Engineer: The surface this binder covers is a patch of largely nonpolar beta strands, bordered by loops and a helix near the N-terminus. It belongs to a PilZ domain-containing protein from Gammaproteobacteria, and the binder is a 73-residue minibinder.

The target sequence is: MTIEKRYNRRIPITFDVQIIHRNRCITAQANGTSSTGISLRDKALTIPTGRFIEMSFNLGAHQWQVFGLVIWSTPEQIGIMFQFPQPELFETVFQLKSTLEKIRENRRAPIAAHSLPC

The starting design is: SKIDVRQFYINFKQIAIEEGLSPSETRKKIKEFLKEMKPDIEEIKKEAQGNPELMKEYEEINKSYEEIVKEVQ

Folding the sequences together gives this model.
């Protein structure tokens, strides 16, 4: 199993991520995260491996700002390794997934995370 | 600085061990990352011109980068 395949074993969750580079900001969509990394679904932009990126996003009641390195890139996904592990992010995602399951059981619309414009 | 090349290197080596990559495969992959990092490091240097605080951050980043380049040769 390659690093690319193993690194895709994140908790599935969808939310918007602002990628910040040299005062430019683009919006990408995360489709999974762990304490050590995040995967983005790249619809219109390919980011090369080895690129430093800064990411900003909102999950739960918190705004996150995280540095990462692109470690793999395919037409379908981009895998990013965090500079420092983010255990609180993993806990937040786990709690959000539990809350969304309870809302679905009560037949309410799912609560999705929102991006902030740059 | 906020970018720490040595921290990324340590994290990648740990992931490579967990994935069962050979030392040779790991070294090749790190060399690829270092090649792709170089343009970003050069841009950090350009942005730091005329700003002593930013220049200090650049120097720390570049020092770590060069140390790792030597380690993987």

How does it sit?

Analyst: All structures and outcomes here are computed predictions, with no experimental check. The binder's first helix lays F8 and F12 against the patch, around target M81, and reaches target R6 with E19. Its second helix brings F33 and M37 to target L69, and D40 and E43 to target R22. Its opening loop lies by target F52, F67 and Q83.

Engineer: If we introduce E18R, should we expect the binder to improve?

Analyst: No, expect a decline. E18, in the first helix, only grazes target R6, and the arginine grazes target T36 instead. Trading a negative charge for a positive one near R6 may be unfavorable even without close contact.

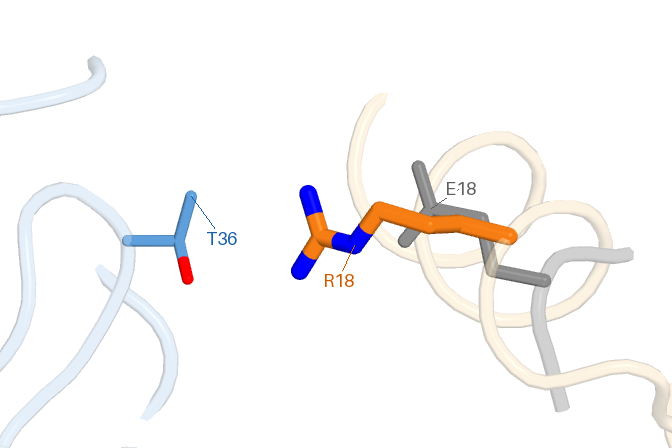
E18R beside target T36, with the old side chain gray, the new one orange and target residues blue. In every panel, a dashed line is a polar contact in that particular model; a bond that most other predictions lack is treated as absent in the text.

Engineer: Is E19Y predicted to be good or bad for binding?

Analyst: Very bad. E19 rests against target I3 and R6 and forms a salt bridge with R6. The mutant has no reliable pose, perhaps because tyrosine removes that charge pairing and adds a bulky ring.

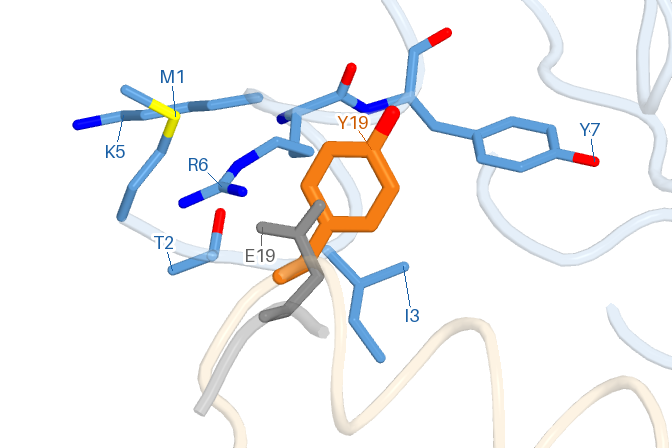
E19Y laid onto the earlier pose, with target residues including I3 and R6.

Engineer: Summarise the predicted binding consequence of K2V.

Analyst: Essentially unaltered binding, so K2 stays. This loop residue loses its contact with target F67 but keeps its backbone hydrogen bond to target Q83. The main chain seems to matter more here than the side chain.

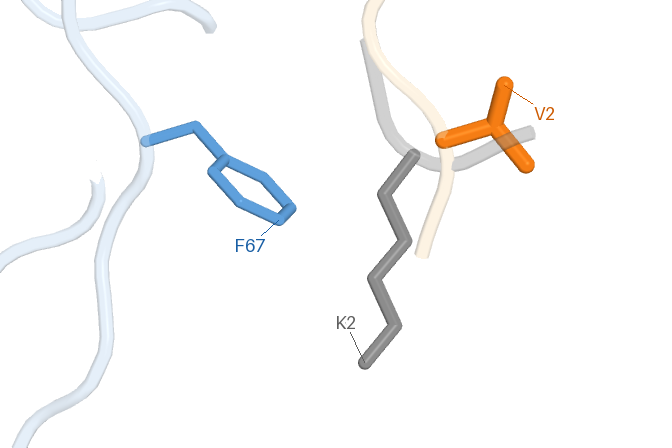
K2V beside target F67.

Engineer: Is predicted binding better after L21W, F33N and E43Q together?

Analyst: No, it's worse. The binder's loop residue L21 touches target I3, F33 covers target T49, L69 and I71, and E43 pairs with target R22. The mutant cannot be placed with confidence. A small polar asparagine seems ill suited to that nonpolar spot, but the added tryptophan or lost charge could also be responsible.

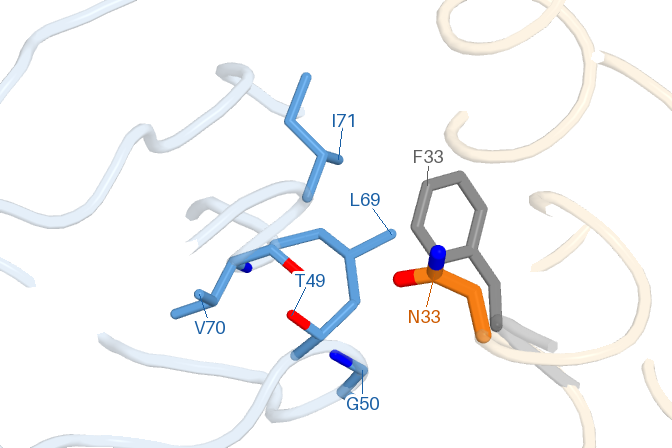
F33N with target T49, L69 and I71.

Engineer: How does the mutant with F8V, F12T and P39V compare with the best design so far in predicted affinity?

Analyst: It falls far short, and its pose is uncertain. F8 lies against target F52, G68, L69, M81 and Q83, and F12 against target I3 and M81, while P39 has no lasting target contact. Shrinking both rings probably hollows out the interface, though the edits cannot be judged separately.

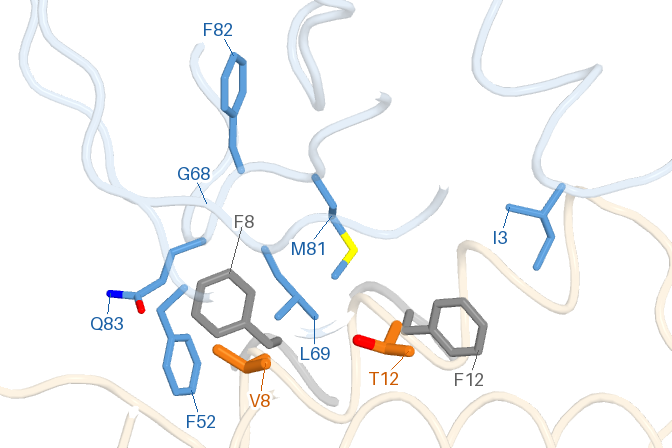
F8V and F12T laid onto the earlier pose, with target residues including F52, L69 and M81.

Engineer: With D4S, what outcome for binding would you anticipate?

Analyst: Essentially no predicted change, and D4 stays. Serine keeps this loop position's backbone hydrogen bond to target Q83, which needs no particular side chain. Elsewhere, binder D40 loses its salt bridge with target R51 at no evident cost.

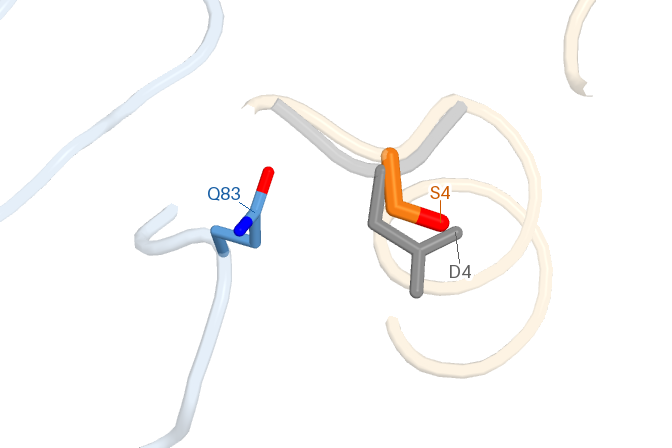
D4S beside target Q83.

Engineer: If we introduce E18K, E19R and L21Y, should we expect an improvement?

Analyst: No, expect a steep decline, with no dependable pose. Both glutamates near target R6 become positive, and the leucine against target I3 becomes a larger ring. Repulsion from R6 would fit the E18R result, but no single edit can be blamed.

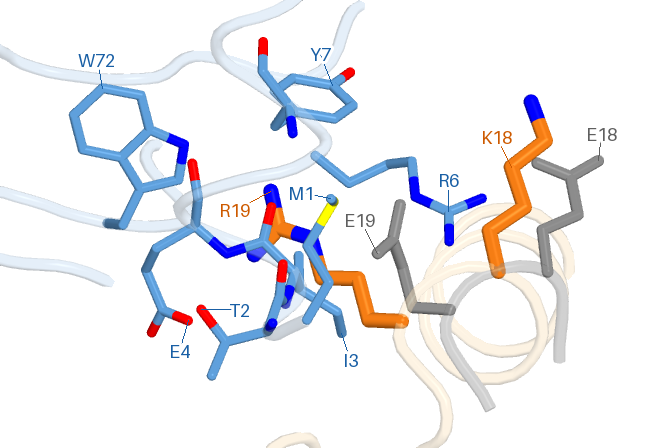
E19R and E18K laid onto the earlier pose, with target residues including I3 and R6.

Engineer: Good or bad for predicted binding: I3E?

Analyst: Very bad. The binder's I3, in the opening loop, nestles against target F52 and F67, and the mutant finds no convincing placement. A carboxylate would probably give up water against those rings and gain no partner in return.

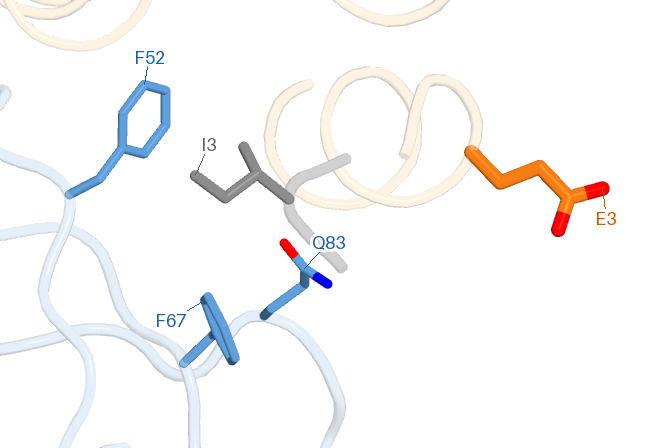
I3E laid onto the earlier pose, with target F52, F67 and Q83.

Engineer: What is the predicted consequence of E36K?

Analyst: Enhanced binding, making this the best design so far. In the second helix, glutamate touches target T49 and G50, while lysine touches only T49. Binder F12 gains target L69, and F8 and I15 lose target M81. No new salt bridge appears, and these contacts don't clearly explain the gain.

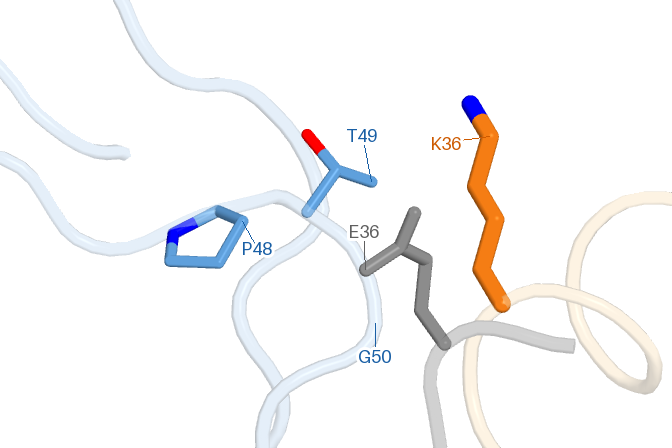
E36K with target P48, T49 and G50.

Engineer: With K36 in place, is predicted binding better after F12W?

Analyst: No, it's much worse. F12 now spans target L69, I71 and M81, but tryptophan keeps only M81. Binder F8 and I15 regain M81, while E19 stops resting on target R6. The larger ring may not fit where phenylalanine does.

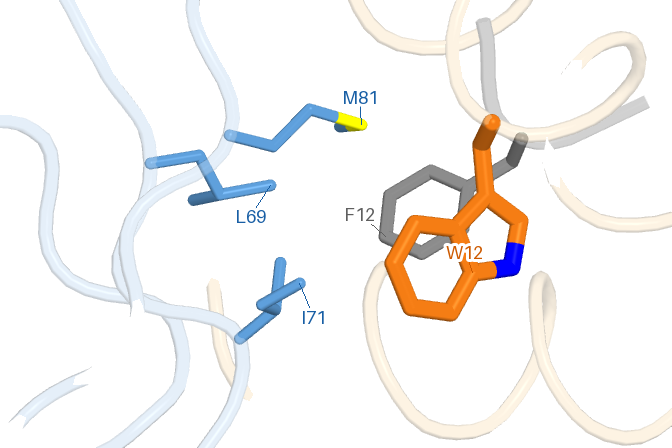
F12W with target L69, I71 and M81.

Engineer: How does E43V compare with the best design so far?

Analyst: It matches it closely in predicted affinity, and E43 is kept. The glutamate, in the second helix, leans on target R22, which valine hardly reaches. Binder F8 and I15 gain target M81, F8 also gains F82, and F12 loses L69 and I71. Either these shifts offset the loss, or E43 contributes little.

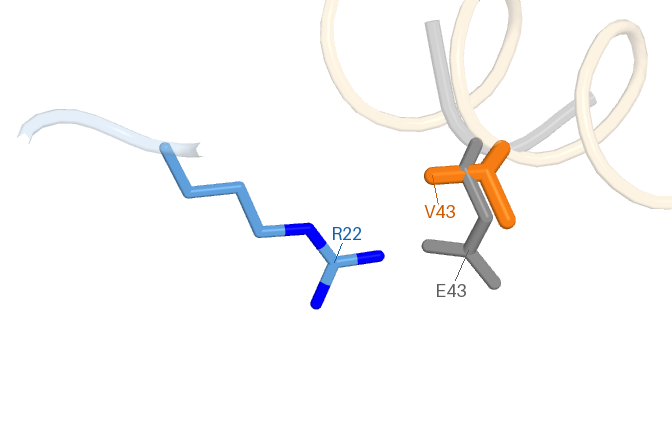
E43V beside target R22.

Engineer: What would you anticipate from V5K?

Analyst: A large decline in predicted binding. V5, in the first helix, only brushes target F52, and lysine has no stable target contact, yet the whole binder shifts. Its K2 and D4 lose their backbone hydrogen bonds to target Q83, and its I3 leaves F52. New contacts, Q7 with target T36 and M81 and I15 with target W72, apparently don't compensate.

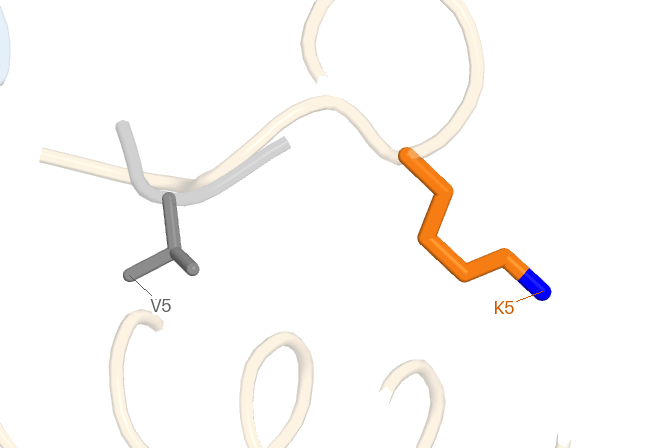
V5K with the old binder laid onto the new pose, and no target residue close enough to draw.

Engineer: If we introduce V5F instead, should we expect an improvement?

Analyst: No, expect a large decline. The light touch on target F52 gives way to an uncertain pose. Since a charged and a nonpolar replacement both fare badly, size may be the problem: compact valine could be what lets the neighboring loop sit properly.

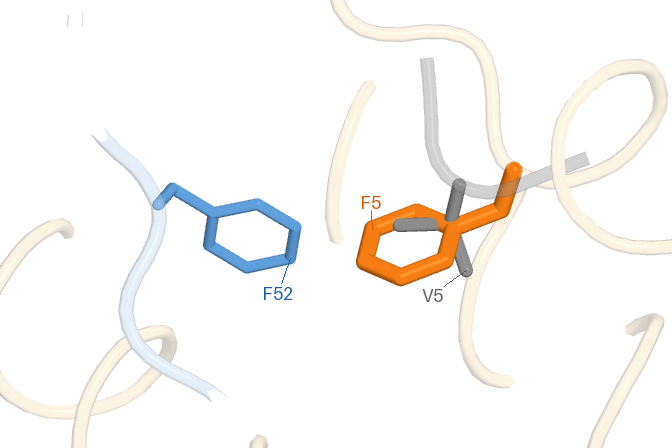
V5F laid onto the earlier pose, beside target F52.

Engineer: Is N11D predicted to be good or bad?

Analyst: Very bad. From the first helix, N11 hydrogen bonds to the backbone of target F82 and Q83, and the mutant has no trustworthy pose. Aspartate is nearly the same shape, but it is charged and lacks the amide's hydrogen bond donor, which this backbone probably needs.

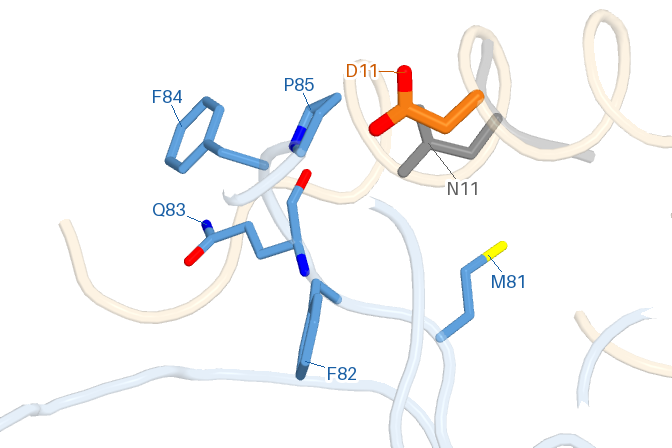
N11D with the target stretch from M81 to P85.

Engineer: Summarise what F8Y is predicted to do.

Analyst: It enhances binding and becomes the best design so far. Tyrosine keeps the ring's contacts with target F52, G68, L69 and Q83, adds M81, and hydrogen bonds to the backbone of G68. Its hydroxyl plausibly satisfies an available backbone group without sacrificing packing. Elsewhere, binder I15 gains target M81 and D40 gains H21, while F12 loses L69 and I71 and M37 loses L69.

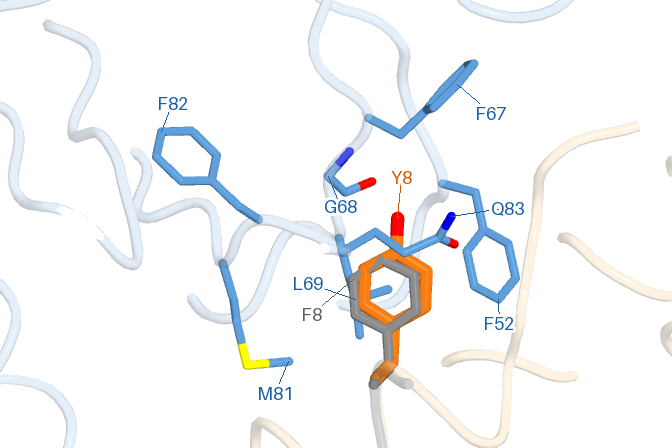
F8Y with target residues including F52, G68, L69, M81 and Q83.

Engineer: With Y8 carried forward, is predicted binding better after I3M, Q7I and E18D?

Analyst: No, it's far worse, and the pose is unreliable. Beforehand, binder I3 touches target F52, Q7 lies against target Q83 and F84, and E18 now forms a salt bridge with target R6. The edits keep the first nonpolar and the last acidic, so shape and reach may matter, as may Q7's amide. Their effects can't be separated.

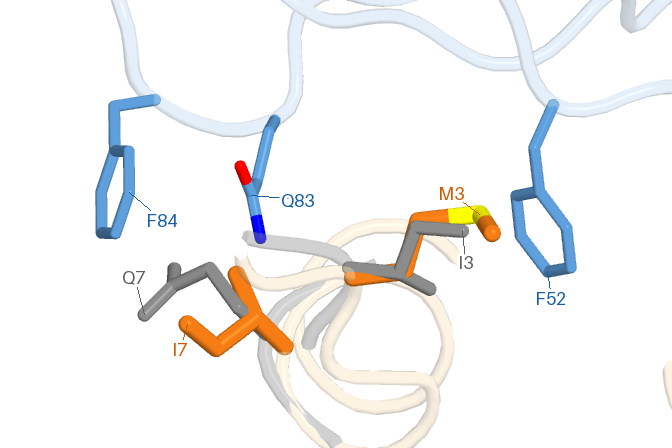
Q7I and I3M with target F52, Q83 and F84.

Engineer: How does the mutant with F12I, F33M and I44M compare with the best design so far?

Analyst: It outperforms it in predicted affinity, and all three edits are kept. I12 holds target M81 but gives up target I3. M33 keeps target T49 and I71 and adds L69. M44, in the second helix, reaches target F52, where isoleucine only skimmed R22. Binder M37 regains L69 and D4 settles against Q83, while I15 loses M81 and L21 loses target T2. Flexible methionines may fit the patch more closely, but the gain belongs to the set.

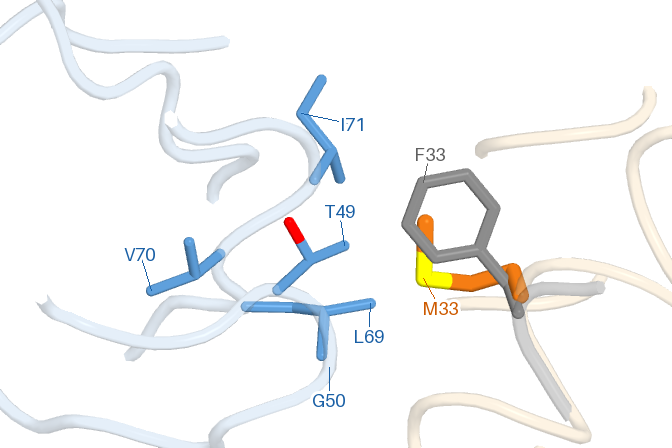
F33M with target T49, L69 and I71.

Engineer: Which design comes out best overall?

Analyst: That one, carrying F8Y, F12I, F33M, E36K and I44M. It is predicted to bind far better than the start, with a confidently modelled interface.

Its sequence is: SKIDVRQYYINIKQIAIEEGLSPSETRKKIKEMLKKMKPDIEEMKKEAQGNPELMKEYEEINKSYEEIVKEVQ

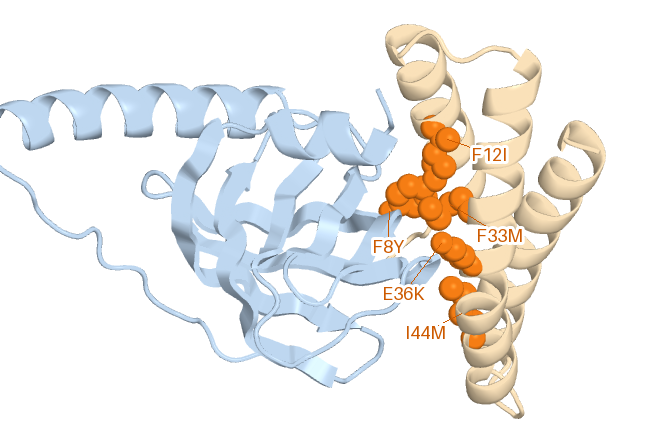
The final complex, with the target pale blue, the binder pale orange and side chains that differ from the start as orange spheres.

Engineer: So what does this target want from a binder?

Analyst: The predictions favor nonpolar cover over target F52, L69, I71 and M81, supplied by binder I3, Y8, I12, M33, M37, I41 and M44. They favor hydrogen bonds to the target backbone: tyrosine at 8 for G68, and asparagine at 11 for F82 and Q83. At the edges, they favor lysine over glutamate at 36, and acids near the target's arginines. Binder D40 and E47 pair with R22, and E18 with R6, while E19 now rests on target T2.

Positions 2, 4 and 43 tolerate the single replacements tried. The predictions argue against an acid at 3 or 11, larger side chains at 5, tryptophan at 12, arginine at 18 and tyrosine at 19.